A nanobody against an MqsR family toxin

A leucine stands out among the charged and polar side chains on one helical face of the target, an MqsR family toxin from a type II toxin-antitoxin system of Pseudomonadota.

Target sequence: MVNEKWTPHTRLHVVKQLVLEGKVRTTGSALRYALAAGYREPVLQQMCDAILRLQPGDFYKSMTTLADHTIWQDVWHGHDGCMALYIKLTVIDDLLIVSYKEL

Starting nanobody (VHH) sequence: EVQLVESGGGLVRAGGSLRLSCAASLRFRFNSHTTVGWFRQDPGKEREFVAAISGSDGSTSYPDSVKGRFTISKDNARNAVYLQMNNLKPEDTAVYYCAVGASLTRDSRSYAYWGQGTQVTVSS

Structure prediction before any mutation:
């Protein structure tokens, strides 16, 4: 059973600083979605642009993983132009883009 | 959090030159994963893109209005980015801001942190 909460586990300014420090990785599934949606090199930086555009009001909810209830994932509703985005992030040391897809 | 400070603004006659500097706080170093941009703004208007430099490969971008007159550069040793402005015109008068983002973009909304700005005034 996962836990849920309606406040970010990692504050947005920390997320954005990790992006600016280059401490960001993405899952294969998030990367494949971005490529299918038409992102081209540099793909990760374009995904990061969407993260840097996030505002506090874009937060949706946070939840733990099934495997480890100490690991929280924050869900944000962002945008890339007219495309609304579901962006799931976790921070252990680096920022991991867990999911990146159209809402 | 990242703090940026611009300097080097002032009053100059048309045809003159200024060099603006952007320094980051001690807690942040400009690196190969950051893009630094310069924007300018007249009161009551949206910020206008002026220049950007990518940390990854040093690529630059300029709008036609400043291309050939303005040059952006990076000094890793000083943790600073510069905007050299030559052949200044009265229409270059504005508050100039530096900002950091992740990619070479002209869209001000994609830049996460901004300086407080430095005034540039070009008299005829």
């Amino acid at each position: 059973m996962v836990n849920e909460k309606w406040t970010p586990h990692t504050r947005l300014h920390v997320v954005k600083q990790l992006v600016l420090e280059g401490k960001v990785r993405t899952t294969g599934s998030a990367l494949r979605y971005a490529l299918a949606a038409g992102y081209r090199e540099p793909v990760l930086q374009q995904m990061c642009d969407a993260i840097l555009r996030l505002q506090p009001g874009d937060f949706y909810k946070s939840m733990t993983t099934l495997a480890d209830h100490t690991i929280w994932q924050d869900v944000w509703h962002g945008h890339d132009g007219c495309m609304a985005l579901y962006i799931k992030l976790t921070v252990i040391d680096d920022l991991l883009i867990v999911s990146y897809k159209e809402l | 959090e990242v703090q940026l400070v611009e300097s080097g603004g002032g009053l100059v006659r048309a045809g003159g030159s200024l060099r603006l500097s952007c320094a980051a706080s001690l807690r942040f170093r400009f690196n190969s994963h950051t893009t630094v941009g310069w924007f300018r703004q007249d009161p009551g208007k949206e910020r206008e893109f002026v220049a950007a430099i990518s940390g990854s490969d040093g690529s630059t971008s300029y709008p036609d209005s400043v291309k050939g007159r303005f040059t952006i550069s990076k000094d890793n040793a000083r943790n600073a980015v510069y905007l050299q402005m030559n052949n200044l015109k009265p229409e270059d008068t504005a508050v100039y801001y530096c900002a950091v983002g992740a990619s070479l973009t002209r869209d001000s909304r994609s830049y996460a942190y901004w300086g407080q700005g430095t005034q540039v005034t070009v008299s005829s």

Residues are numbered sequentially along each chain, not by an antibody scheme. Every substitution is made in the binder, on the best design so far, called the current lead. All structures and outcomes here are computed from models of the complex, not measured.

Round 1. Val100 in CDR3 changes to Asp. The starting design has no reliable pose, so the valine has no assignable contacts. With Asp100 installed, the nanobody is predicted to be an inferior binder. It too lacks a settled pose, leaving no contacts to explain the result, and the starting design remains the current lead.

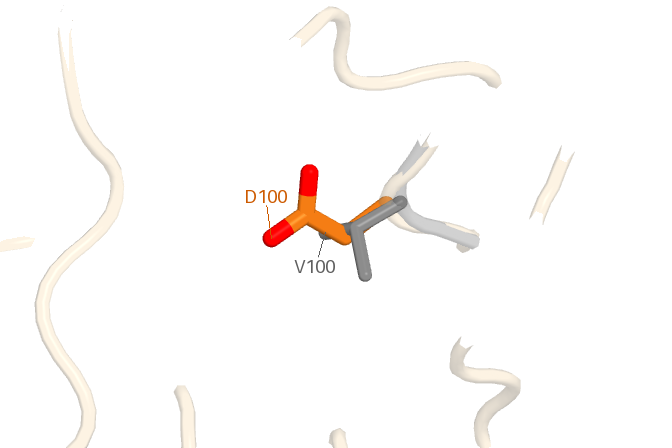
Val100 to Asp, with the old binder laid onto the new pose and no target residue near enough to draw; close-ups show old side chains in gray, new ones in orange and target residues in blue. Each close-up shows one of several predicted models, with close polar atoms joined by dashes; only those that persist from model to model count as bonds in the text.

Round 2. Ser110 in CDR3, also without assignable contacts, changes to Asp. In the model, this appears to impair binding. The placement stays uncertain, as does the cause, and the substitution is dropped.

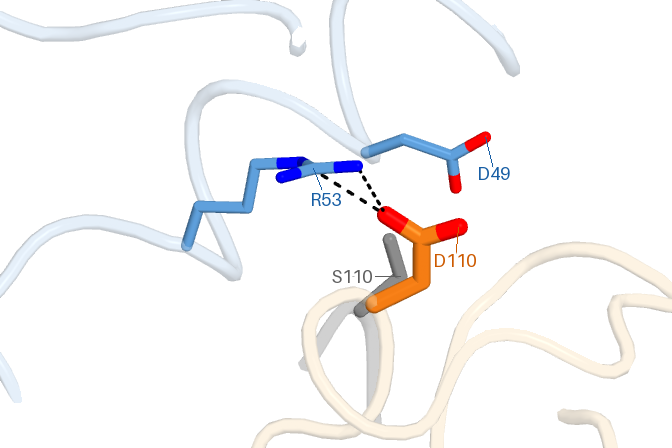
Ser110 to Asp, with target Asp49 and Arg53.

Round 3. Ser32 to Gly in CDR1, Ser56 to Arg in CDR2 and Tyr113 to Thr in CDR3 replace residues with no defined partners. The prediction is a large improvement, and this variant becomes the current lead. A credible pose emerges: Arg56 rests against target Pro42, Thr113 grazes target Leu20, and Gly32 makes no consistent contact. A more flexible CDR1, a longer reach from CDR2 or less bulk in CDR3 could each help, but their effects cannot be separated.

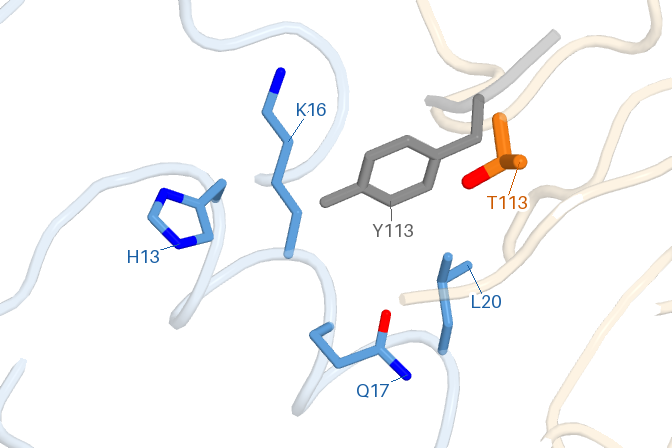
Tyr113 to Thr, with target His13, Lys16, Gln17 and Leu20.

Round 4. Ala102 in CDR3, which sits against target Gln45 and Cys48, changes to Thr. With threonine installed, the nanobody is expected to be a far inferior binder. It no longer docks reliably, suggesting that a branched side chain cannot fit where the methyl group meets the helix. Alanine stays.

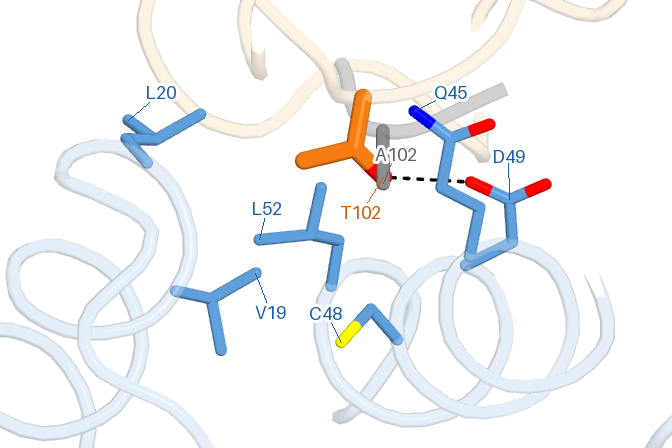
Ala102 to Thr, with target Val19, Leu20, Gln45, Cys48, Asp49 and Leu52.

Round 5. Thr34 in CDR1, packed against target Leu20, changes to Ser. The modelled effect is enhanced binding, and the substitution is carried forward. Ser34 only brushes that leucine, while binder Phe28 now settles against it. Binder Asn31 loses its hydrogen bond to the leucine's backbone, and binder Arg56 and Ala102 lose their packing with target Pro42 and Gln45, respectively. Removing a methyl group may let CDR1 reseat, with the new hydrophobic contact outweighing those losses.

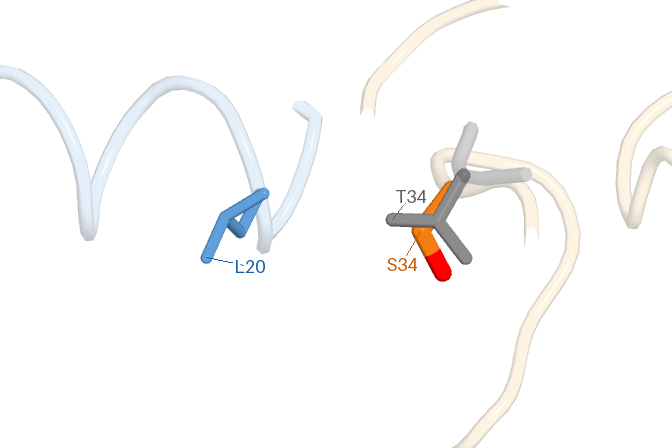
Thr34 to Ser, with target Leu20.

Round 6. His33 to Leu in CDR1 accompanies Ala102 to Asn. The histidine lies against target Glu21 and Gly22, while the alanine lightly touches target Val19, Gln45, Cys48, Asp49 and Leu52. The pair is predicted to be a large regression from the current lead and is discarded. No dependable pose remains. Crowding at position 102 would agree with round 4, although Leu33 may contribute.

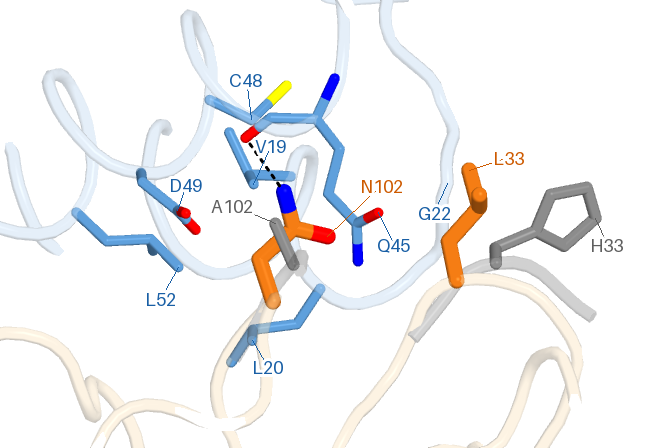
Ala102 to Asn and His33 to Leu, with target residues including Leu20, Gly22, Gln45 and Cys48.

Round 7. Phe28 changes to Met, His33 to Tyr and Ser110 to Tyr. Phe28 contacts target Leu20, His33 meets target Glu21 and Gly22, and Ser110 lies against target Asp49 while hydrogen bonding to target Arg53. With these installed, the nanobody is predicted to be a far inferior binder. Its placement becomes uncertain, and none is kept. Replacing a compact hydrogen-bonding serine with a large ring is one possible cause among several.

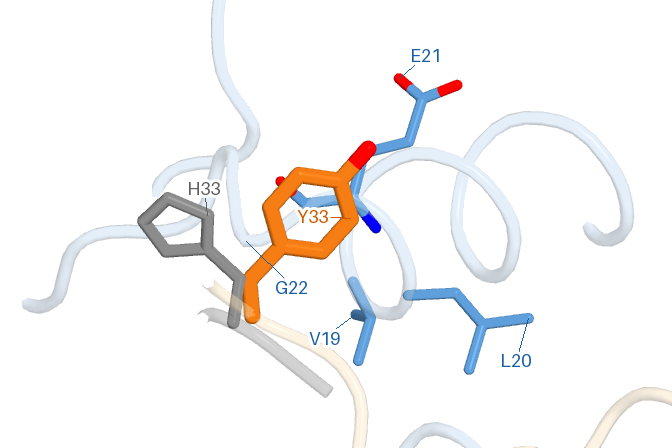
His33 to Tyr, laid onto the earlier design's pose, with target Val19, Leu20, Glu21 and Gly22.

Round 8. Ser34 changes to Leu, Ser103 to Arg and Ser110 to Glu. Ser34 skims target Leu20, Ser103 in CDR3 rests on target Gln45 and hydrogen bonds to target Asp49, and Ser110 engages target Asp49 and Arg53. As modelled, the combination severely impairs binding, so the serines stay. The variant finds no clear pose. Although the new charges look complementary to the target's aspartate and arginine, long side chains may not fit where serines approach closely.

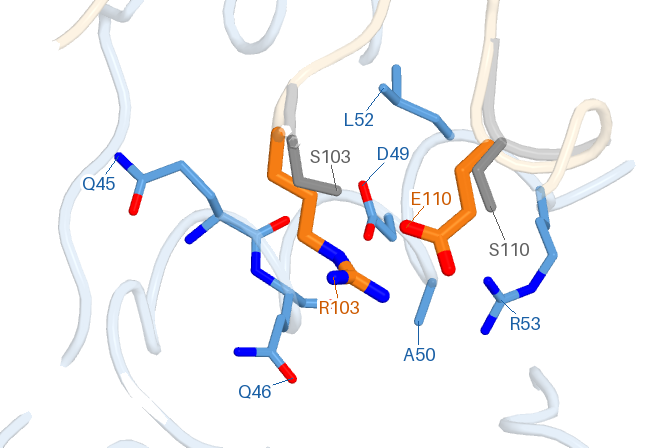
Ser110 to Glu and Ser103 to Arg, laid onto the earlier design's pose, with target residues including Gln45, Asp49 and Arg53.

Round 9. Arg109 in CDR3, which lies against target Arg53, changes to Thr. The computed result is a regression from the current lead, and arginine is retained. Thr109 scarcely reaches target Leu52 and Arg53, although binder Ala102 gains packing with target Cys48. Two arginines can pack together despite their like charges, and the shorter threonine probably gives up that useful surface.

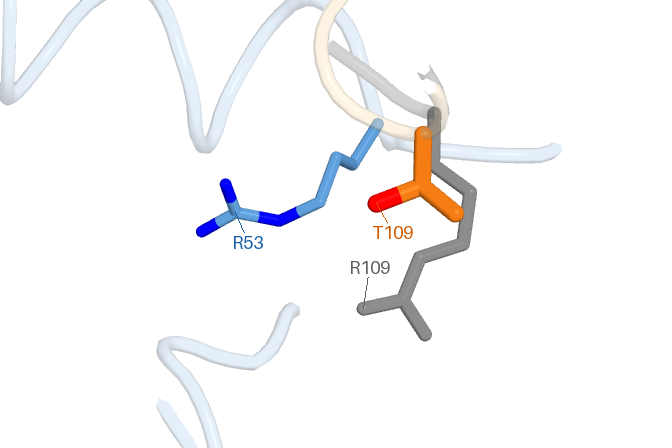
Arg109 to Thr, with target Arg53.

Round 10. His33, beside target Glu21 and Gly22, changes to Val, and Thr105 in CDR3, packed against target Asp49, changes to Ser. With both installed, the nanobody is expected to bind far less well. It has no reliable pose and is set aside. A branched hydrophobic residue may suit the target loop poorly, or the threonine's methyl group may be missed.

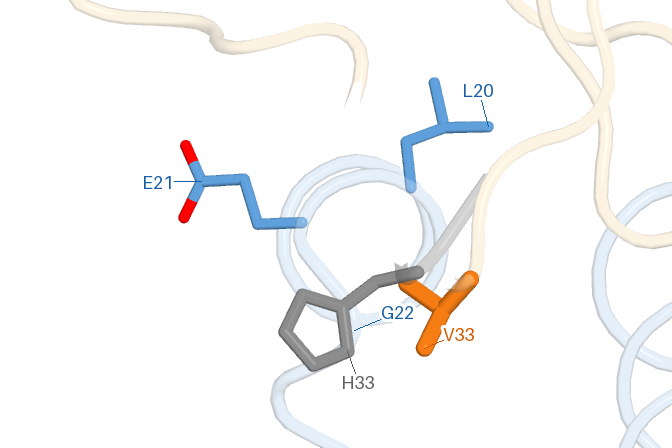
His33 to Val, with target Leu20, Glu21 and Gly22.

Round 11. Thr105 changes to Ser, Arg109 to Ser and Thr113 back to Tyr. The first two pack with target Asp49 and Arg53, respectively, and the third grazes target Leu20. In the model, binding appears greatly impaired, and the current lead stands. The defined pose disappears, perhaps because two CDR3 contacts are trimmed while bulk returns near the leucine.

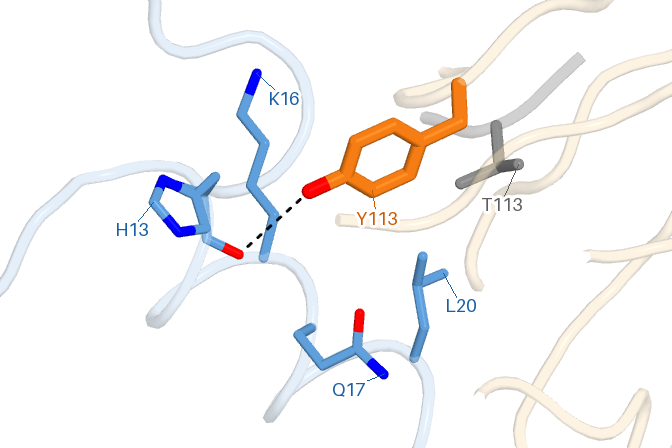
Thr113 to Tyr, with target His13, Lys16, Gln17 and Leu20.

Round 12. His33, against target Glu21 and Gly22, changes to Glu, and Thr113, at the edge of target Leu20, changes to Asn. The prediction is an improvement, and both enter the current lead. Glu33 keeps the packing with target Gly22, and Asn113 lightly touches target Gln17 and Leu20. Binder Ala112 loses its packing with that leucine, and the charge of binder Arg109 comes close to that of target Arg53. These contacts do not explain the gain, and neither substitution can be credited alone.

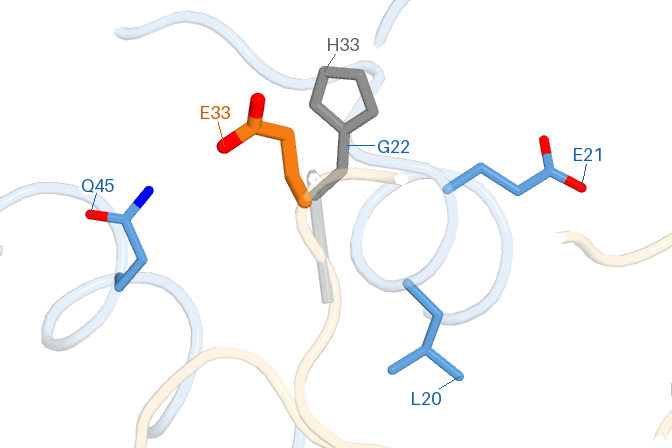
His33 to Glu, with target Leu20, Glu21, Gly22 and Gln45.

Round 13. Ser34 changes to Pro, Arg56 to Tyr and Ser103 to Thr. Ser34 brushes target Leu20 and Arg56 brushes target Gln45, while Ser103 lies against that glutamine and hydrogen bonds to target Asp49. With these installed, the nanobody is predicted to be a far inferior binder. It lacks a settled pose and is dropped. Proline could distort CDR1, or branching at position 103 could disturb the hydrogen bond, but no cause is isolated.

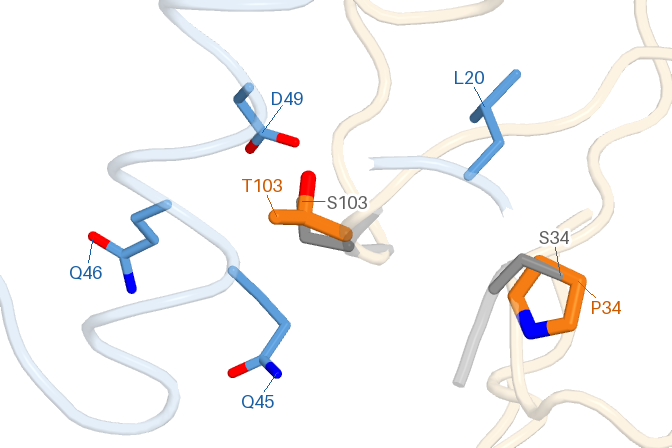
Ser103 to Thr and Ser34 to Pro, laid onto the earlier design's pose, with target Leu20, Gln45, Gln46 and Asp49.

Round 14. Within CDR1, Phe28 changes to Tyr, Glu33 to Ala and Ser34 to Gly. Phe28 and Ser34 now only skim target Leu20, and Glu33 rests on target Gly22. Modelled binding appears essentially unaffected, so the current lead is kept. Tyr28 and Gly34 still skim the leucine, while Ala33 just reaches the glycine. This suggests that a negative charge at position 33 is not essential.

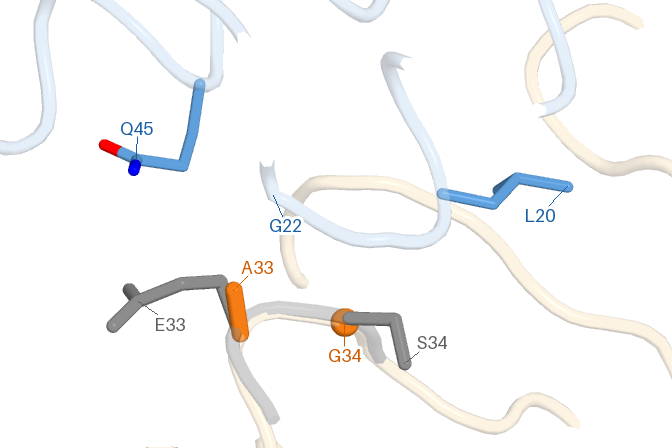
Glu33 to Ala and Ser34 to Gly, with target Leu20, Gly22 and Gln45.

Round 15. Phe28, in light contact with target Leu20, changes to Tyr on its own. The prediction is no appreciable change from the current lead, and phenylalanine stays. Tyr28 forms a hydrogen bond to the leucine's backbone, which may merely repay the cost of taking its hydroxyl group out of water.

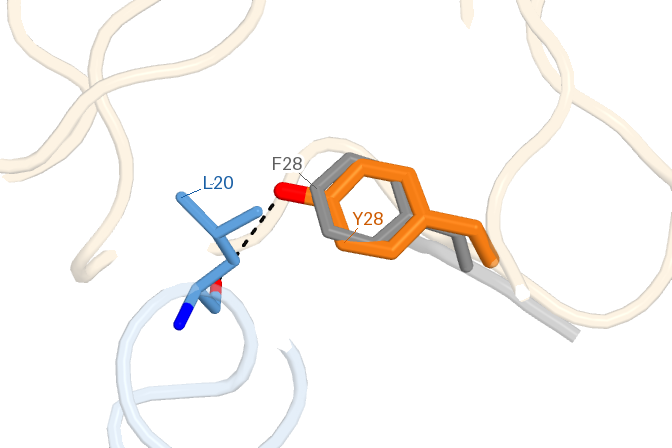
Phe28 to Tyr, with target Leu20.

Round 16. Ala102, lightly ringed by target Val19, Gln45, Cys48, Asp49 and Leu52, changes to His. With histidine installed, the nanobody is expected to be a far inferior binder. No reliable pose survives, and alanine is kept. Like threonine and asparagine, histidine is probably too large for this space.

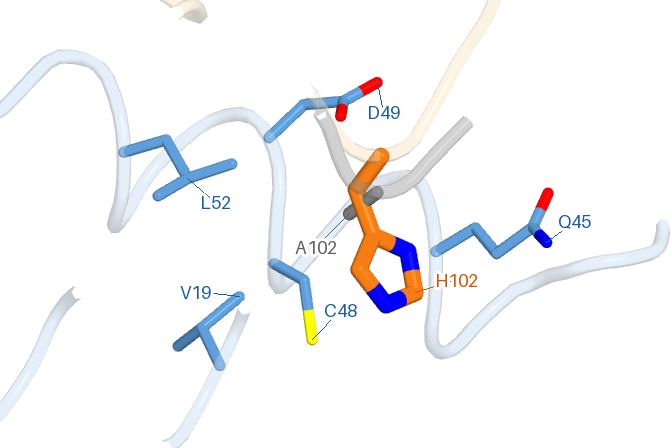
Ala102 to His, with target Val19, Gln45, Cys48, Asp49 and Leu52.

The best design overall comes from round 12 and carries Ser32 to Gly, His33 to Glu, Thr34 to Ser, Ser56 to Arg and Tyr113 to Asn. It is predicted to bind far better than the starting nanobody, with moderate confidence in the modelled interface.

Final sequence: EVQLVESGGGLVRAGGSLRLSCAASLRFRFNGESTVGWFRQDPGKEREFVAAISGRDGSTSYPDSVKGRFTISKDNARNAVYLQMNNLKPEDTAVYYCAVGASLTRDSRSYANWGQGTQVTVSS

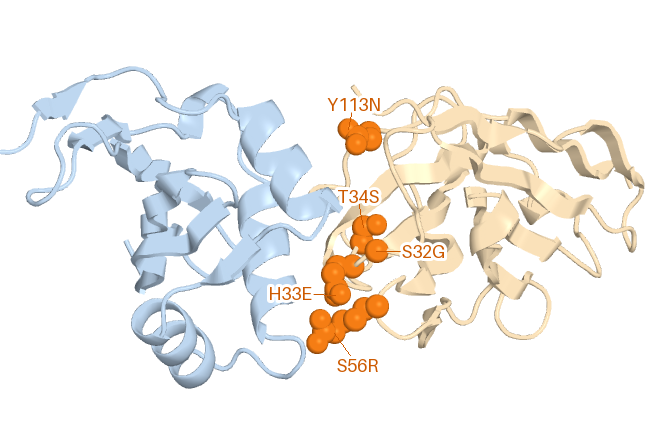
The whole final complex, with the target in pale blue, the binder in pale orange and side chains that differ from the start as orange spheres.

Against this target, the predictions favor an interface carried mainly by CDR3. Hydrophobic Val100 covers target Leu20. Small hydroxyl-bearing residues gather around target Asp49: Ser103 hydrogen bonds to it while resting on target Gln45, Thr105 packs against it, and Ser110 bonds to its backbone. At binder position 109, a long arginine alongside target Arg53 does better than threonine. The clearest preference is for alanine at position 102, where every larger residue tried fares far worse.

In CDR1, the predictions favor serine over threonine at position 34 and accept glutamate or alanine at position 33, facing target Gly22. Phenylalanine and tyrosine serve about equally at position 28. Besides bulk at 102, they disfavor aspartate at 100 or 110, at least in the starting design. Leucine, valine or tyrosine at 33, leucine or proline at 34, serine at 105 and larger residues at 103 or 110 also warrant caution, although these appear only in combined substitutions.